Designing a minibinder against a fungal rhodanese domain

The target is a rhodanese domain-containing protein from Pezizomycotina, a group of fungi. The site combines a helical surface with neighbouring strands and loops. The binder has 64 residues and two helices.

Target sequence: MSASEQQPWYAAYPQPVTEAVYLPRSTVLEWFSSEDKIPGKHFVLVDLRRYDHEGGTIKTSINLPAQSMHPSIPTLYTLFLSAGVSTIVFYCGSSQGRGARAASWMQDYINEKGDKNMKSYALEWGIKGWVKEGGKLLEMIDGYEEEVWKKFA

Starting binder: DEEEEEIEIAQQQIKIVERFIRILMANGPNSEGGKISLKKLRKLLIKLMKQLERMIKEEEDFDD

Predicted structure:
Amino acid sequence: MSASEQQPWYAAYPQPVTEAVYLPRSTVLEWFSSEDKIPGKHFVLVDLRRYDHEGGTIKTSINLPAQSMHPSIPTLYTLFLSAGVSTIVFYCGSSQGRGARAASWMQDYINEKGDKNMKSYALEWGIKGWVKEGGKLLEMIDGYEEEVWKKFA
Amino acid sequence: DEEEEEIEIAQQQIKIVERFIRILMANGPNSEGGKISLKKLRKLLIKLMKQLERMIKEEEDFDD
Repeated sequence: MSASEQQPWYAAYPQPVTEAVYLPRSTVLEWFSSEDKIPGKHFVLVDLRRYDHEGGTIKTSINLPAQSMHPSIPTLYTLFLSAGVSTIVFYCGSSQGRGARAASWMQDYINEKGDKNMKSYALEWGIKGWVKEGGKLLEMIDGYEEEVWKKFA
Repeated sequence: DEEEEEIEIAQQQIKIVERFIRILMANGPNSEGGKISLKKLRKLLIKLMKQLERMIKEEEDFDD
């Protein structure tokens, strides 16, 4: 616990090789109205925020704190493969740090397995971008708490 | 401690598998493919729970 005060949490793990690929929120939003894209069967959203999902989480997200992500990659791969998932989208607040790193780590593993169907992405601008866009996107947040997000407006 | 950290990670893995099963049941179509996926995921959950149980038991036995 105290050892990480001087080092970033990811220092214990290898640097990712694959550069992160981003998906815009509009693409992900479209999936929720598509009969061909079903959460948990075709795509999965992974919320990487550390301690809790203050302000809510995008509907159908699973929560896996970024600090636990790298050791969990083989389990995540097995889980998603068994369910037939081909599209994984990682996010955090802005997806410029944790989201991008997680997406790259997962894609490295996918590549090492020789899997050409599964793809790992980061959600561009994260959940902060999602909430800032507003409108229909807010309807897709489970446990939405407006007062939490006012601090970032 | 490294053993406690590994146990916590295993607990998180169980939690995400349980959550994922609930997502699939709530939001996926009722299809033969979906039913097969759920059977596979439940087997994975059992494996992870047995692995966690073994890790805890080994930690207890290691302390003399």

All structures and outcomes here come from computation at the interface, not from measurement. Each variant is compared with the baseline, the best design so far, which begins as the starting binder. Edits always refer to the binder.

1. Adding Q13F/R19E should weaken binding. The binder's Q13 rests against target S72, while its R19 hydrogen-bonds to the backbone of target S61 and lies against I62. Glutamate cannot donate that bond, and phenylalanine may suit the small, polar serine poorly. The variant has no reliable pose, so these explanations are inferences.

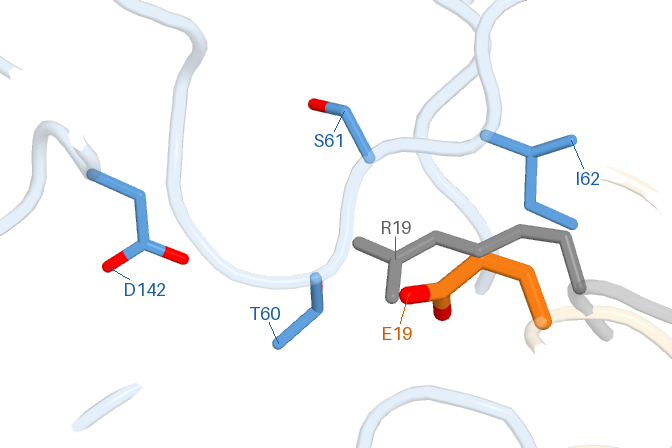
R19E near target T60, S61, I62 and D142, with the old side chain gray, the new one orange and target residues blue. Only one of the repeated predictions is pictured each time, with dashes for its possible hydrogen bonds; the text goes by what most predictions agree on, which may be fewer bonds.

2. If F20A/S37A goes ahead, the baseline is expected to remain the better binder. The binder's F20 sits among target G40, V44, L79, F80 and A83, and its S37 hydrogen-bonds to the backbone of target S82. The alanines remove both a large hydrophobic ring and a hydroxyl. Either loss could explain why the variant cannot be placed with confidence.

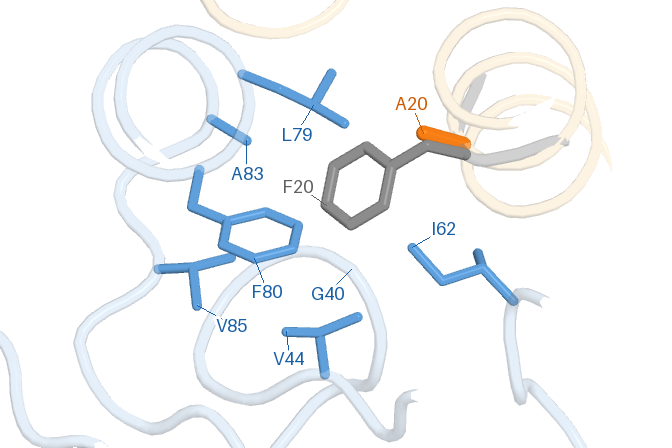
F20A, overlaid on the baseline pose, near target V44, L79, F80 and A83.

3. Put simply, Q13R/L44A is predicted to make the binder stick less tightly. A long, charged arginine replaces the glutamine beside target S72, and alanine shortens the leucine covering target L79. Uncovering that hydrophobic surface may be costly, but the docking is too uncertain to say.

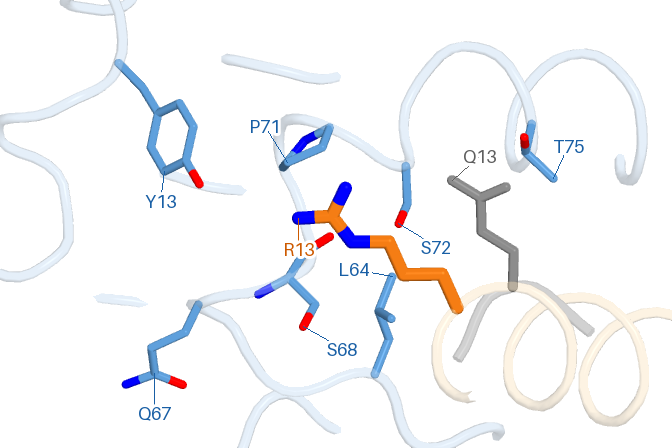
Q13R, overlaid on the baseline pose, near target S68, P71, S72 and T75.

4. Q13E/L41F destabilizes the modelled complex. It puts a negative charge beside target S72 and a rigid ring in place of the leucine touching target L79. The ring could crowd the interface, though without a dependable pose the effects cannot be separated.

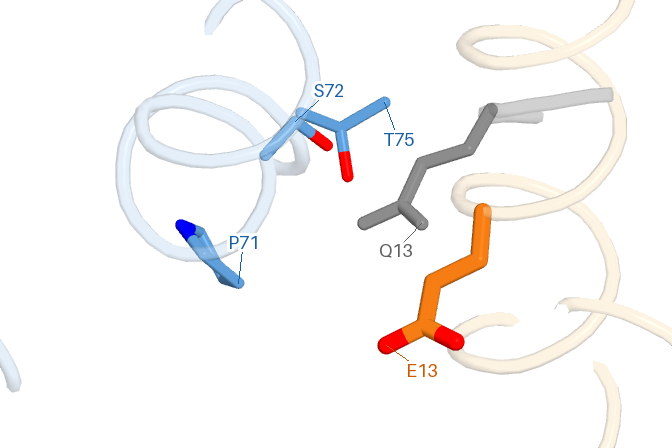
Q13E, overlaid on the baseline pose, near target P71, S72 and T75.

5. With I23N/L41Y, binding should be weaker. The binder's I23 lies against target P39, a nonpolar contact that asparagine is less suited to make. Position 41 again gets an aromatic ring, and again no clear pose emerges. That hints at limited room near target L79, although neither ring is tested alone.

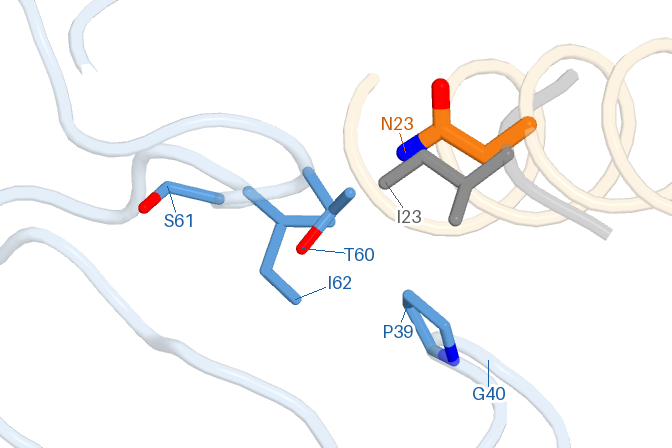
I23N, overlaid on the baseline pose, near target P39, G40 and T60.

6. Once E6K/Q13E goes in, the baseline is predicted to be outperformed. Where glutamine only touches target S72, the binder's E13 contacts and hydrogen-bonds to both S72 and T75, whose hydroxyls are natural partners for a carboxylate. The binder's Q12 also gains a contact with target L64 and a hydrogen bond to S68. Its L41 reaches target S82, while its S37 loses the bond to that residue's backbone.

Position 6 has no consistent target contact before or after, but its charge reversal could still contribute. Since Q13E also appears in variant 4, the accompanying edit seems to matter. Both edits carry forward.

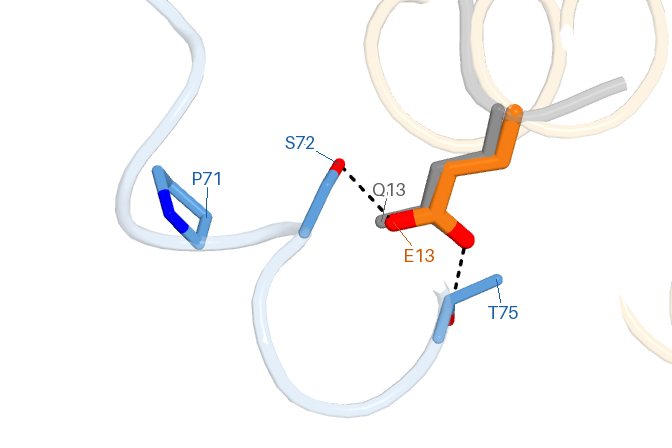
Q13E near target P71, S72 and T75.

7. I9L/I23T is expected to make the binder stick far less tightly. In the baseline, I9 touches target P71, and I23 touches target P39 and T60. Leucine moves the side chain's branch point, while threonine is smaller and more polar. Either might spoil a snug fit against proline, and no trustworthy pose is found.

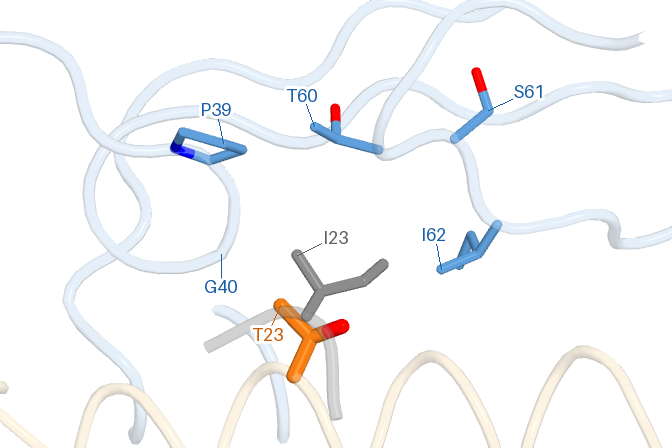
I23T near target P39, G40 and T60.

8. Q12N/E13D strongly destabilizes the predicted complex. Each edit keeps the functional group but shortens the side chain by one carbon. The binder's Q12 reaches target L64 and S68, and its E13 reaches target S72 and T75. The shorter versions probably fall short of their hydrogen-bond partners, though their placement is unresolved.

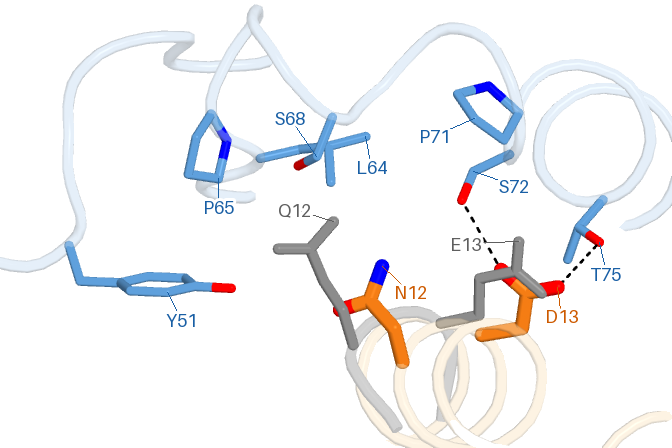
Q12N and E13D near target L64, S68, S72 and T75.

9. Adding L24W/N27M should make binding much weaker. The binder's L24 only grazes target G40 and K41, and its N27 rests on target P39. Both replacements are larger and hydrophobic, yet the variant has no convincing pose. A light contact need not mean there is room for tryptophan.

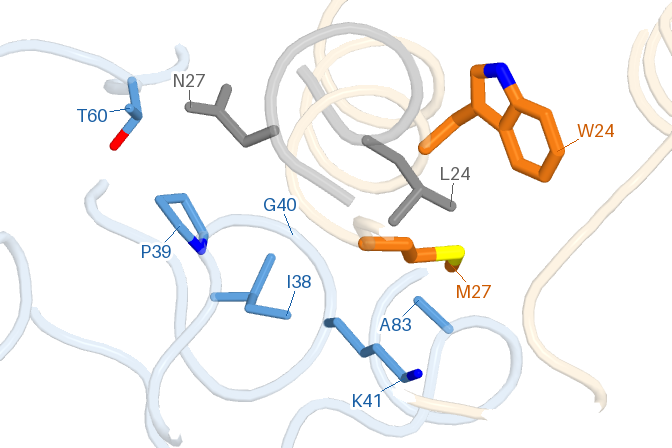
L24W and N27M, overlaid on the baseline pose, near target I38, P39, G40 and K41.

10. If F20Y/G34P/S37N goes ahead, the baseline should stay the better binder. The binder's Y20 keeps most of the phenylalanine's contacts and hydrogen-bonds to the backbone of target G40, but loses V85. Its P34 meets target H42, whereas glycine brushes K41, and its N37 trades the serine's contact with target A83 for a glancing one with S82.

Elsewhere, the binder's N27 shifts to touch target I38 and bond to the P39 backbone, and its L24 settles against target G40. However, its V17 and K40 lose target L79 and S82, respectively. The new hydrogen bonds apparently do not make up for the lost packing.

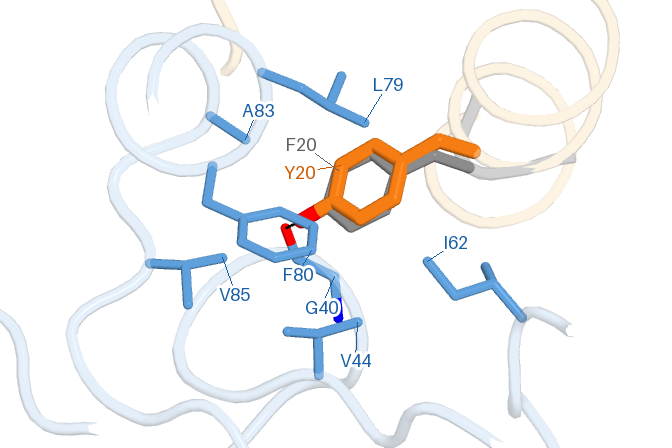
F20Y near target G40, V44, L79, F80, A83 and V85.

11. Put simply, K15R/K57A makes the binder stick more tightly in the prediction. Neither position holds a lasting target contact before or after. The visible gain is at the binder's Q12, which adds hydrogen bonds to target S72 and the backbone of S68. Alanine favors helices, so an indirect effect is plausible, but the contacts do not show how it would arise. Both edits join the baseline.

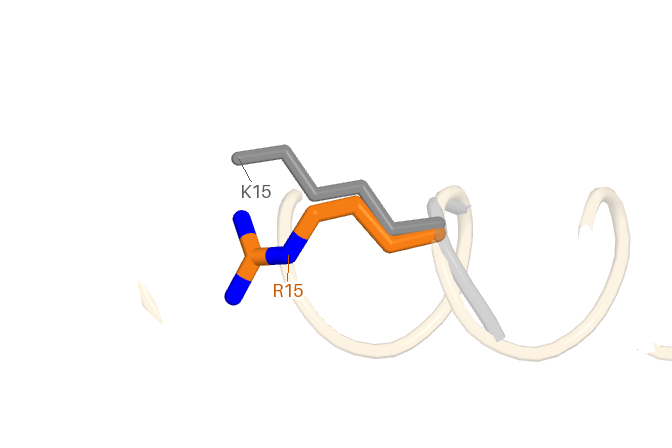
K15R, with no target residue close enough to be drawn.

12. E13H/I16V/G34H stabilizes the computed complex. The binder's H13 still lies against target S72 and T75, but hydrogen-bonds only to S72. Its smaller V16 keeps target L64 and gives up L76, and position 34 just skims target K41 as before. The binder's F20 gains target I62, and its L24 gains target G40.

The binder also loses Q12's newest hydrogen bonds and the one from its S31 to target K41. Closer packing may outweigh these losses, but no single edit can take the credit. All three carry forward.

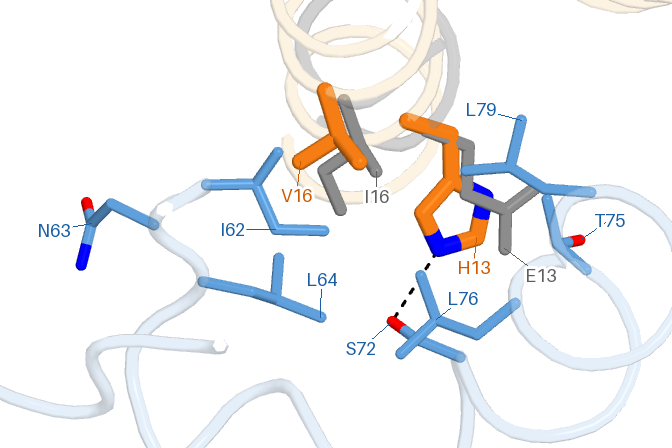
E13H and I16V near target L64, S72, T75 and L76.

13. With I9V/N27W, binding should be far weaker. The binder's V9 loses the isoleucine's contact with target P71 and only brushes S68 and S72. Its W27 keeps target P39 and adds F32 and T60, while its K40 leaves target S82. The extra contacts may come at the price of seating elsewhere, or the shorter valine may be the problem.

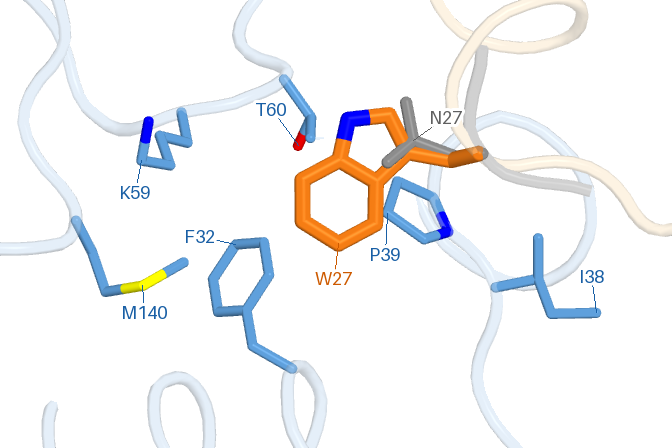
N27W near target F32, P39 and T60.

14. If H13Y/V17L/P29M goes in, the baseline is expected to be much the better binder. The original side chains touch target S72 and T75, L79, and I38, respectively. All three grow, and the binder's loop loses a rigid proline. Crowding or a looser loop could be responsible, but the pose is too uncertain to tell.

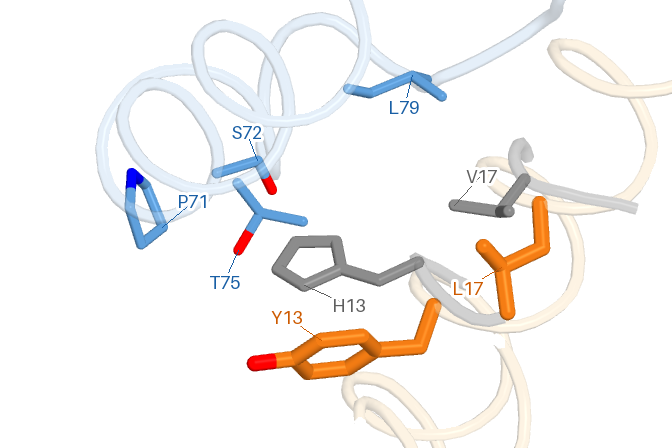
H13Y and V17L, overlaid on the baseline pose, near target S72, T75 and L79.

15. F20A/G28P is predicted to make the binder stick far less tightly, with no credible pose. Alanine removes the ring nestled among target G40, V44, I62, L79, F80, A83 and V85. Together with variant 2, this suggests the ring is an anchor. Proline could also strain the binder's loop, where G28 grazes target I38.

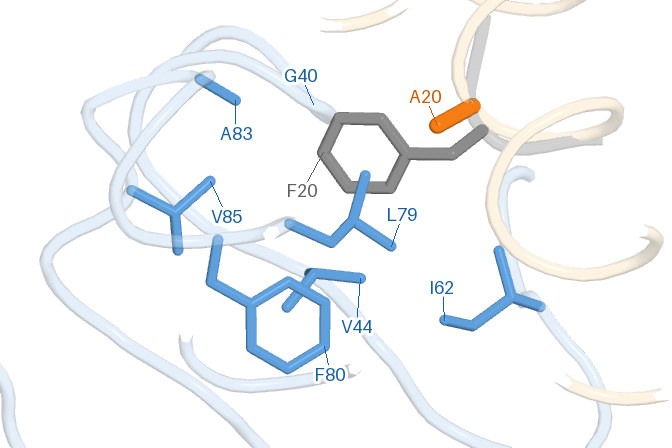
F20A, overlaid on the baseline pose, near target V44, I62, L79 and F80.

16. H13E/F20M greatly destabilizes the modelled complex and leaves the docking unsettled. Glutamate beside target S72 and T75 is accommodated in earlier baselines, so suspicion falls on methionine, which is hydrophobic but lacks a flat, rigid ring. That remains an inference, because the binder's neighbouring position 16 has changed since then.

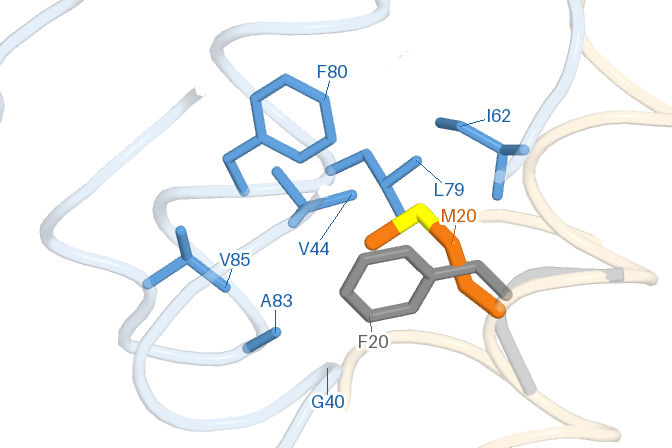
F20M, overlaid on the baseline pose, near target V44, I62, L79 and F80.

17. Adding N27W/L41V should weaken binding considerably. Tryptophan again replaces the asparagine against target P39. Valine shortens the leucine now touching target S82 and A83, and is less favorable in a helix. No reliable pose shows which matters more, but every variant that enlarges position 27 fares poorly.

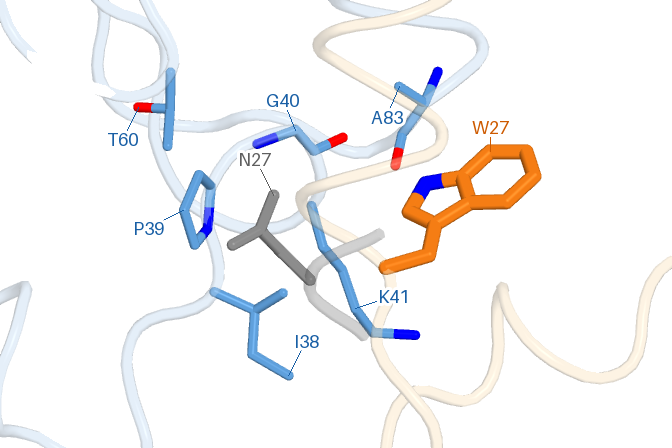
N27W, overlaid on the baseline pose, near target I38, P39 and T60.

The best design overall is variant 12, carrying E6K/Q13H/K15R/I16V/G34H/K57A relative to the start. It is predicted to bind far better than the starting binder, and its interface is modelled with confidence.

Final binder: DEEEEKIEIAQQHIRVVERFIRILMANGPNSEGHKISLKKLRKLLIKLMKQLERMIAEEEDFDD

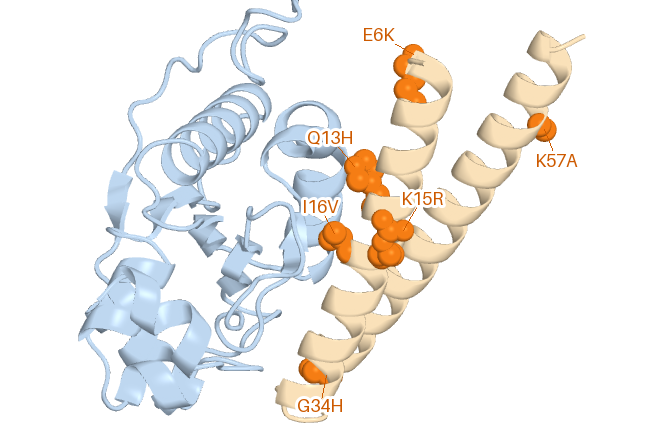
The final complex, with the target pale blue, the binder pale orange and side chains that differ from the start shown as orange spheres.

For this target, the predictions favor phenylalanine at binder position 20, in the hydrophobic patch around target V44, I62, L79 and F80. Aliphatic side chains complete the packing: binder I9 and I23 on the target's prolines, V16 on target L64, and V17, L41, L44 and L48 along the target helix from T75 to A83.

Near target S68, S72 and T75, they favor polar side chains with enough reach, namely glutamine at binder position 12 and histidine at 13, or glutamate there in the earlier background. The binder's R19 and S37 hydrogen-bond to the target backbone at S61 and A83.

The changes to avoid are replacing binder F20, shortening positions 12 and 13 together, making 23 polar, adding bulk at 24 or 27, and swapping I9 or L41 for other hydrophobic shapes. Every variant combines edits, so these are patterns in the predictions, and no single position is tested alone.